# Changing a nanobody interface against a mycobacterial cupin

The target is a cupin type-2 domain-containing protein from Mycolicibacterium moriokaense; the sequence shown may be just one domain. The site spans several strands and neighboring loops, and the binder is a 125-residue nanobody (VHH). All structures and binding effects here are computed, and none has been tested experimentally.

Target sequence: MLDTIEAGGQRVVVIQGVRKAGTRAPIHVHEYGGVTCVLSGTMTPYVEGQQPTPYPAGTCYYMAPNTLMAAVNLGPEDVRLTDTFTLPADAPTITVVEPGWADPNPDDGE

Starting nanobody: QVQLVESGGGSVQAGGSLRLSCAASGKTSSIAIYGWFRQAPGKEREGVAALDVGSGTTYYADSVKGRFTVSLDNAKNTVYLQMNSLKPEDTALYYCAAVGLVPYRGRGLVGLLYWGQGTQVTVSA

Predicted complex (target, then binder):
């Protein structure tokens, strides 16, 4: 995991995460966007306005700012991934909008 | 809402075959992917197979590749798991799962996860 402030004052965060098979993320947004790269397994993000697309290991996808999404892993393997965010120093990486969820562990998959 | 009901479980000797069924009802046109999972006593639930409805792509755990086949009958909204060459290690409670696409708070579609109640498979030596 990387979490640092670059010379321009932007925070750069790189998180390794796991989306266990048979789980989903809560419905959320990334206010400033981000990128997910899949290290193993196949991840499908369910994103408003887009057709669901599976991303196998070795591929990456962009998470547009303020767009509703949740990843669901119904494949037989856990998904290992990285999330990369560039955002203001005091901004959260994720904002959960689905009621009834605790704040997500940043190491959970998208 | 989507409801899932599994059937077809039972007892079989090693080397035998069973076919599990998962009947989906409710807003079945919203289903994007089906998955099969299993849980043996004292173990964590593990993924077995999945089928992407749009592409027809299937996924299998290494432990079942070549022995199990997942398929979908869209007309009946029923996903199947054909289990051949069964081993005692396949003994477990088998669950069907699905992702349904639903609108959220007047915005676009997101995926929600639905589970069945499970059907028992027992494989004796």
């Amino acid at each position: 995991m990387l979490d640092t402030i670059e010379a321009g004052g932007q925070r750069v965060v790189v998180i390794q995460g796991v989306r266990k098979a048979g789980t989903r993320a809560p419905i959320h947004v990334h206010e400033y966007g981000g990128v997910t790269c899949v290290l193993s397994g196949t991840m499908t993000p369910y994103v408003e306005g887009q057709q669901p697309t599976p991303y196998p290991a070795g591929t990456c996808y962009y998470m547009a700012p303020n767009t509703l999404m949740a990843a669901v892993n119904l494949g037989p393997e856990d998904v290992r991934l990285t999330d990369t965010f560039t955002l203001p120093a005091d901004a959260p990486t994720i904002t959960v909008v689905e009621p009834g969820w605790a704040d997500p562990n940043p190491d959970d998959g998208e | 809402q989507v409801q899932l009901v599994e059937s077809g479980g039972g007892s079989v000797q090693a080397g035998g075959s069973l076919r599990l069924s998962c009947a989906a009802s409710g807003k079945t046109s919203s289903i994007a992917i089906y998955g099969w999972f299993r849980q043996a006593p004292g173990k964590e639930r593990e993924g077995v197979a999945a089928l992407d409805v749009g592409s027809g792509t299937t996924y299998y755990a290494d432990s079942v590749k070549g022995r199990f086949t997942v398929s979908l009958d869209n007309a009946k909204n029923t996903v199947y798991l054909q289990m051949n060459s069964l081993k005692p290690e396949d003994t477990a409670l088998y669950y069907c799962a699905a992702v349904g696409l639903v609108p959220y708070r007047g915005r676009g579609l997101v995926g929600l996860l639905y589970w069945g109640q499970g059907t028992q498979v027992t494989v004796s030596a």

Numbering is sequential along each chain and follows no antibody scheme. Each step alters the template, meaning the best design so far, and is compared with it. Changes are always in the binder.

## Step 1: p.Gly108Lys

With p.Gly108Lys in CDR3, predicted affinity decreases. The glycine's backbone hydrogen-bonds to target Glu48, whereas lysine only grazes that residue despite its complementary charge. Binder Leu101 also loses target Pro52. The loop may need glycine's flexibility to make the bond.

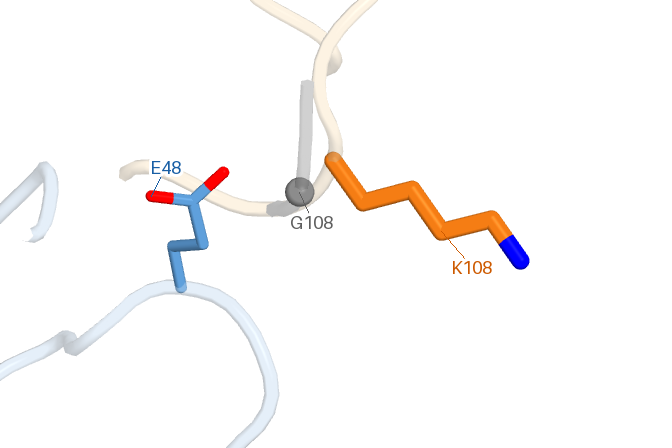
The p.Gly108Lys change beside target Glu48, with the old side chain gray, the new one orange and target residues blue. These views use one predicted model apiece and draw its polar contacts as dashes; a bond that most other predictions lack is treated as absent in the text.

## Step 2: p.Leu113Trp

Predicted affinity decreases sharply with p.Leu113Trp. This CDR3 leucine rests against target Thr23, Arg24 and Leu74, and with tryptophan the complex cannot be modeled reliably. The large indole ring probably does not fit the space.

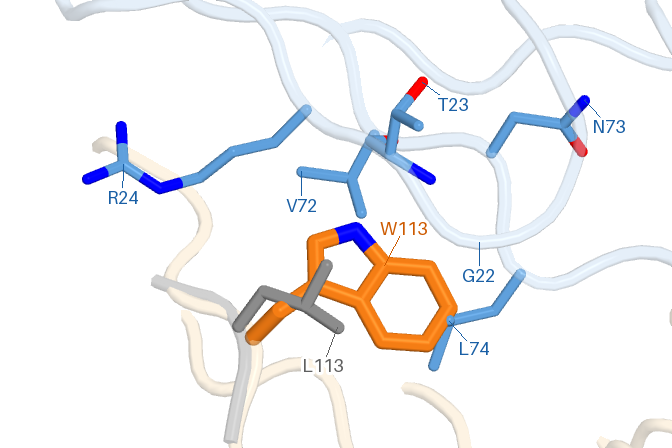
The p.Leu113Trp variant overlaid on the template's pose, near target Thr23, Arg24, Val72 and Leu74.

## Step 3: p.Tyr59Phe

The CDR2 change p.Tyr59Phe decreases predicted affinity. Both rings lie against target Thr42 and Pro76, so the contacts do not explain why removing the hydroxyl matters.

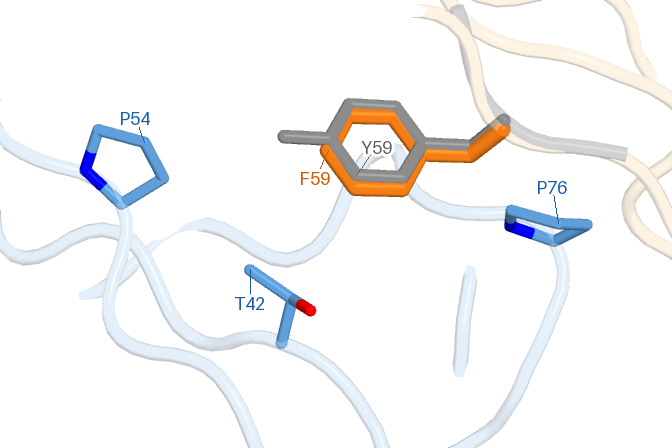
The p.Tyr59Phe change with target Thr42, Pro54 and Pro76.

## Step 4: p.Tyr104Leu

For p.Tyr104Leu, the decrease in predicted affinity is large. The CDR3 tyrosine contacts target Ile27 and Leu68 and hydrogen-bonds to the backbone of target Val97. With leucine, no dependable binding arrangement emerges. A shorter side chain without a flat ring may be unable to span this patch.

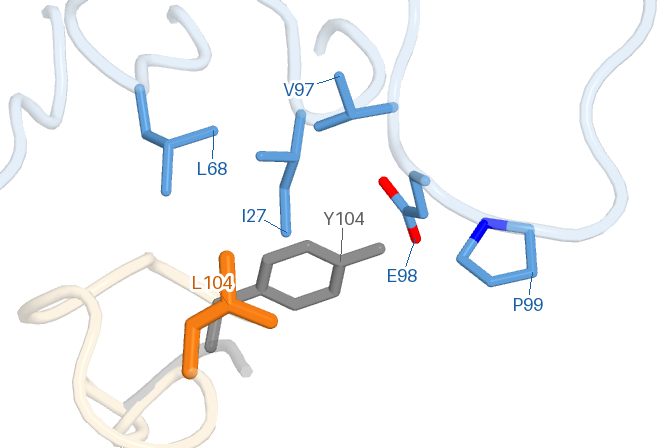
The p.Tyr104Leu change with target Ile27, Leu68 and Val97.

## Step 5: p.Leu113Ile

Predicted affinity increases with p.Leu113Ile, and this variant becomes the template. Isoleucine keeps leucine's contacts with target Thr23, Arg24 and Leu74 and adds Val72. Elsewhere, binder Val99 loses that same valine and Tyr59 loses target Thr42. Branching closer to the backbone seems to give a better fit without extra bulk.

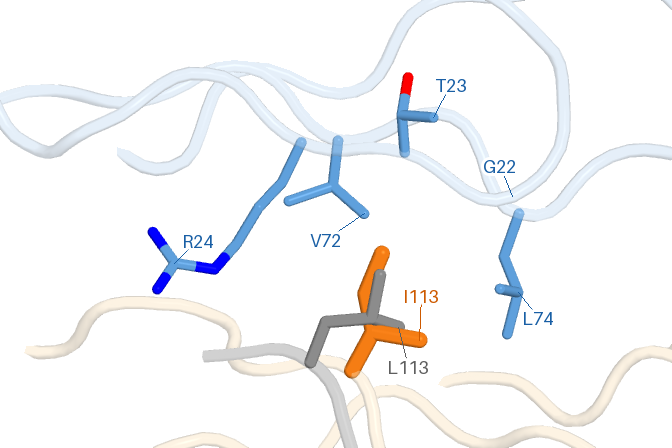
The p.Leu113Ile change among target Thr23, Arg24, Val72 and Leu74.

## Step 6: p.Ile33Met

In CDR1, p.Ile33Met increases predicted affinity and is carried forward. Both residues touch target Leu74. Binder Tyr59 regains target Thr42, while binder Arg107 stops packing against target Glu48 but keeps their salt bridge. Flexible methionine may settle more easily against the leucine, though the contacts leave the cause open.

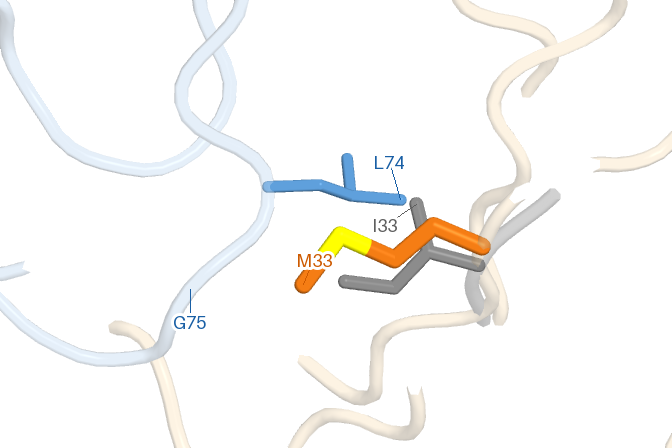
The p.Ile33Met change beside target Leu74 and Gly75.

## Step 7: p.Gly35Pro

A steep decrease in predicted affinity follows p.Gly35Pro. This CDR1 glycine only brushes target Leu74, yet the proline variant yields no trustworthy model of the complex. Proline restricts the backbone and removes an amide hydrogen, so it may distort the nanobody itself.

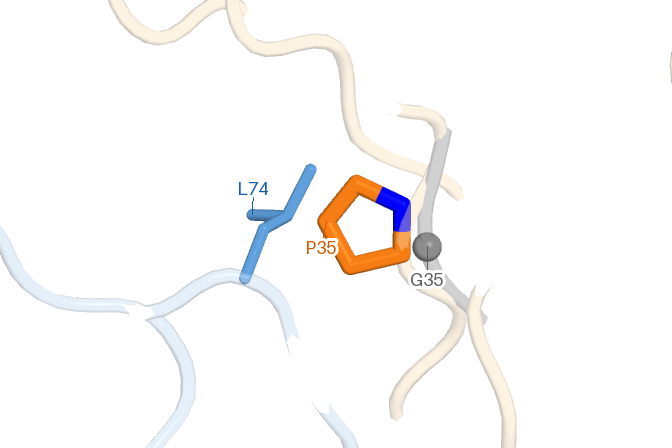
The p.Gly35Pro variant overlaid on the template's pose, near target Leu74.

## Step 8: p.Tyr104Trp and p.Leu109Asn

Together, p.Tyr104Trp and p.Leu109Asn increase predicted affinity, and both enter the template. Tryptophan keeps the contacts with target Ile27 and Leu68, and trades tyrosine's hydrogen bond for packing against target Val97 and Glu98. Also in CDR3, Leu109 has no consistent partner, while asparagine lightly touches target Val47 and Glu48. A broader ring and less exposed hydrophobic surface could each help, but neither change can be credited alone.

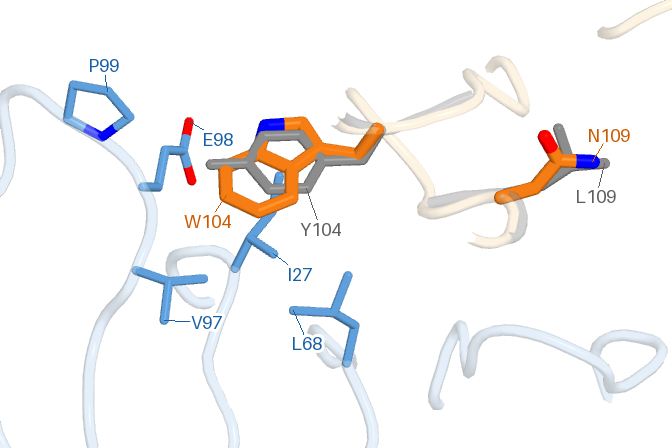
The p.Tyr104Trp and p.Leu109Asn variant with target Ile27, Leu68, Val97 and Glu98.

## Step 9: p.Leu112Asn

With p.Leu112Asn in CDR3, predicted affinity decreases. Leucine packs against target Arg24, whereas asparagine hydrogen-bonds to it, and binder Val99 regains target Val72. Arginine offers a nonpolar stem as well as a charged tip. Covering it may be worth more than a hydrogen bond that competes with water.

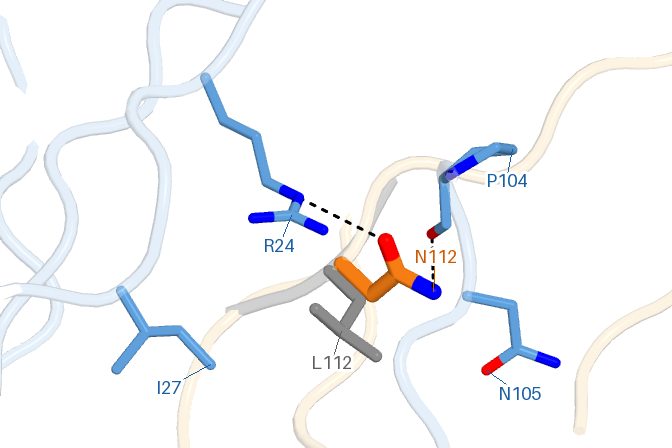
The p.Leu112Asn change near target Arg24 and Ile27.

## Step 10: p.Gly100Ala and p.Trp104Phe

The CDR3 pair p.Gly100Ala and p.Trp104Phe leaves predicted affinity about level, so the template stays. Neither residue at position 100 makes a lasting target contact. Phenylalanine retains target Ile27, Leu68 and Val97 and exchanges Glu98 for Pro99. Binder Val99 gains target Val72, and binder Arg105 hydrogen-bonds to the target Val97 backbone. Both changes may be neutral, or they may offset each other.

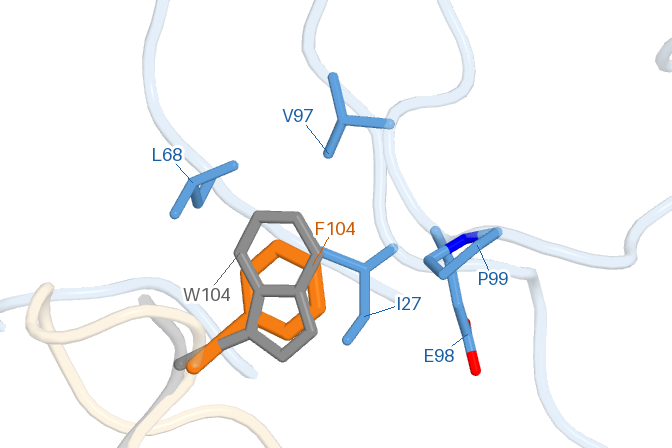
The p.Trp104Phe change of this pair, with target Ile27, Leu68, Val97, Glu98 and Pro99.

## Step 11: p.Ala32Tyr

Predicted affinity holds steady with p.Ala32Tyr in CDR1, and the change is not kept. Alanine touches target Tyr46; tyrosine also reaches target Pro52 and hydrogen-bonds to Gln51. Binder Val99 and Arg105 pick up target Val72 and Pro99, respectively. The cost of immobilizing a larger side chain may cancel these gains.

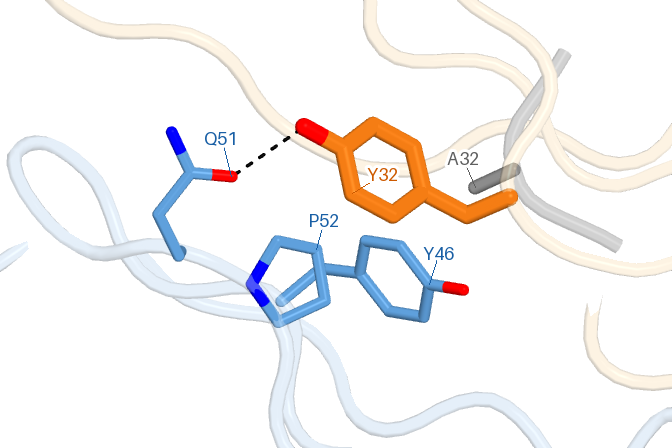
The p.Ala32Tyr change with target Tyr46, Gln51 and Pro52.

## Step 12: p.Trp104Phe

On its own, p.Trp104Phe leaves predicted affinity essentially unchanged, and tryptophan stays. The ring again swaps target Glu98 for Pro99 while keeping its other partners, and binder Arg105 bonds to the target Val97 backbone. Set beside the leucine result, this suggests that an aromatic ring matters more than its exact size. It also implies that Ala100 contributes little in step 10.

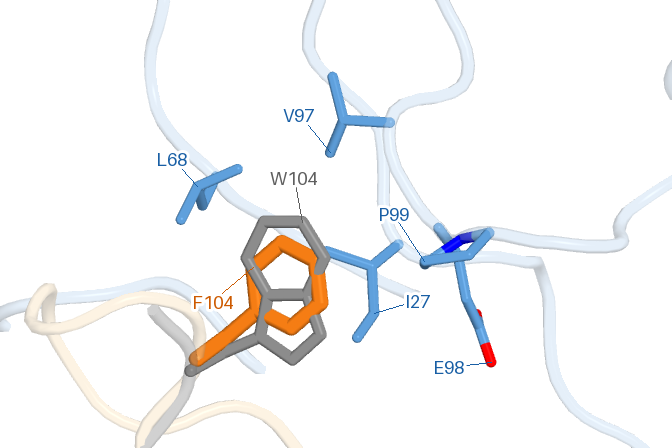
The single p.Trp104Phe change with target Ile27, Leu68, Val97, Glu98 and Pro99.

## Step 13: p.Gly111Arg

The CDR3 change p.Gly111Arg greatly decreases predicted affinity. Glycine skims target Arg24, Tyr46 and Val72. Arginine presses against the latter two and makes a backbone hydrogen bond with Arg24. Despite these contacts, its bulk may crowd the loop, and a positive charge near Arg24 could add to the cost.

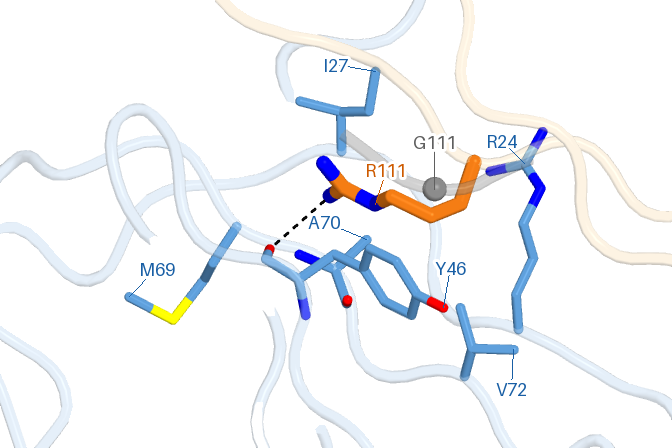
The p.Gly111Arg change among target Arg24, Tyr46 and Val72.

## Step 14: p.Leu101Tyr

Little happens to predicted affinity with p.Leu101Tyr, so this CDR3 leucine remains. Tyrosine keeps target Tyr46, adds Pro52 and hydrogen-bonds to the backbone of Val47 and Gln50. Binder Val99 and Arg105 gain target Val72 and Pro99, respectively, but binder Leu112 loses target Arg24. These gains and losses may balance.

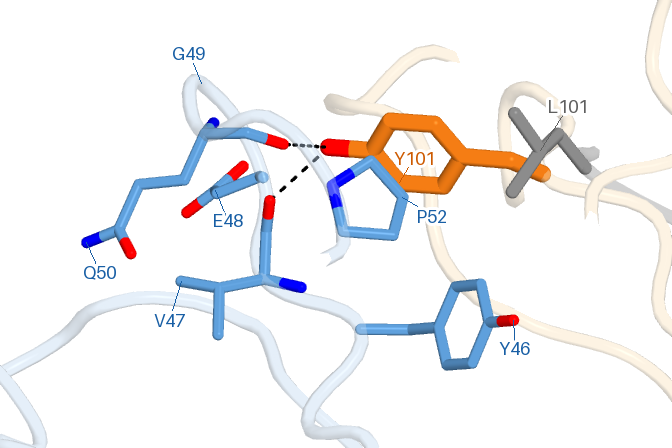
The p.Leu101Tyr change with target Tyr46, Val47, Gln50 and Pro52.

## Step 15: p.Gly108Glu

Predicted affinity decreases with p.Gly108Glu. The backbone hydrogen bond to target Glu48 disappears, leaving only glancing contact with Glu48 and Gly49. Like charges may repel, but lysine loses the same bond, so giving up glycine is the likelier shared cause.

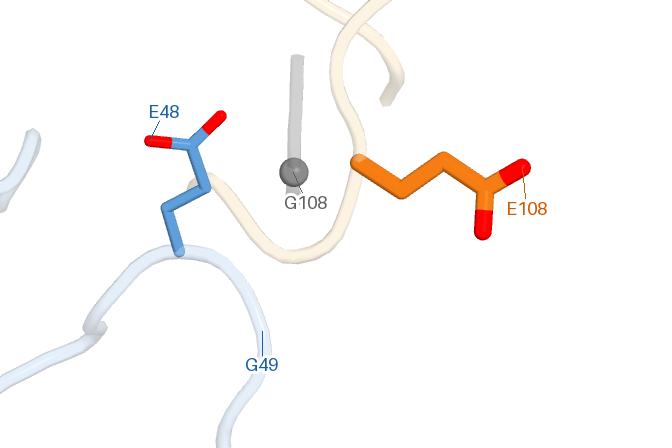
The p.Gly108Glu change beside target Glu48 and Gly49.

## Step 16: p.Tyr34Trp

In CDR1, p.Tyr34Trp makes no appreciable difference to predicted affinity and is not adopted. Either ring makes only marginal contact with target Leu74, so the extra surface apparently goes unused.

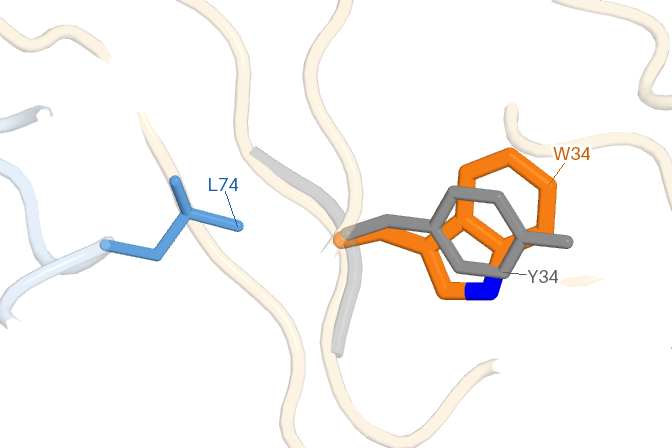
The p.Tyr34Trp change near target Leu74.

## Step 17: p.Gly111Tyr

With p.Gly111Tyr, predicted affinity decreases. Tyrosine replaces glycine's light contacts with packing against target Tyr46 and Val47. Binder Met33, Val99 and Arg105 gain target Tyr46, Val72 and Pro99, respectively. However, binder Leu101 loses target Tyr46, and binder Arg107 loses its salt bridge to target Glu48. As with arginine, a large side chain seems hard to accommodate here.

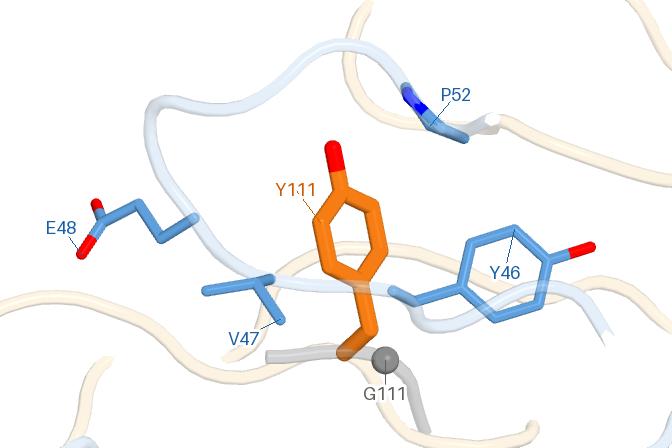
The p.Gly111Tyr change with target Tyr46, Val47, Glu48 and Pro52.

## The resulting design

The best design is the template from step 8, carrying p.Ile33Met, p.Tyr104Trp, p.Leu109Asn and p.Leu113Ile. Its predicted affinity is far higher than that of the starting nanobody, and its interface is modeled with confidence.

Final nanobody: QVQLVESGGGSVQAGGSLRLSCAASGKTSSIAMYGWFRQAPGKEREGVAALDVGSGTTYYADSVKGRFTVSLDNAKNTVYLQMNSLKPEDTALYYCAAVGLVPWRGRGNVGLIYWGQGTQVTVSA

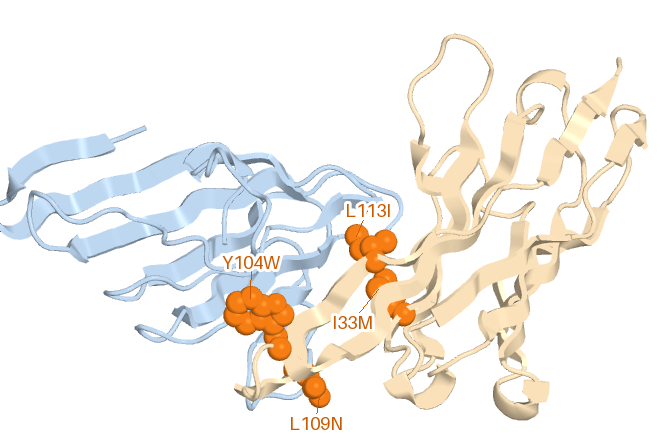
The final complex, with the target pale blue, the binder pale orange and side chains that differ from the start as orange spheres.

## What this target wants from a binder

The predictions favor nonpolar packing around target Leu74, supplied by binder Met33, Phe37, Ala97, Val99 and Ile113. Position 113 does best with isoleucine and tolerates tryptophan poorly. They also favor an aromatic ring at binder position 104 against target Ile27, Leu68 and Val97, leucine over asparagine at 112 against target Arg24, and tyrosine over phenylalanine at 59 beside target Pro76.

Salt bridges join binder Glu44 to target Lys20 and binder Arg107 to target Glu48, while binder Asp62 remains near the like-charged target Glu77. No step changes these residues, so their importance is untested.

The models favor keeping binder Gly108 for its backbone bond to target Glu48, and avoiding large side chains at 111 and proline at 35. Larger rings at binder positions 32, 34 and 101 bring no predicted benefit, even where they add contacts.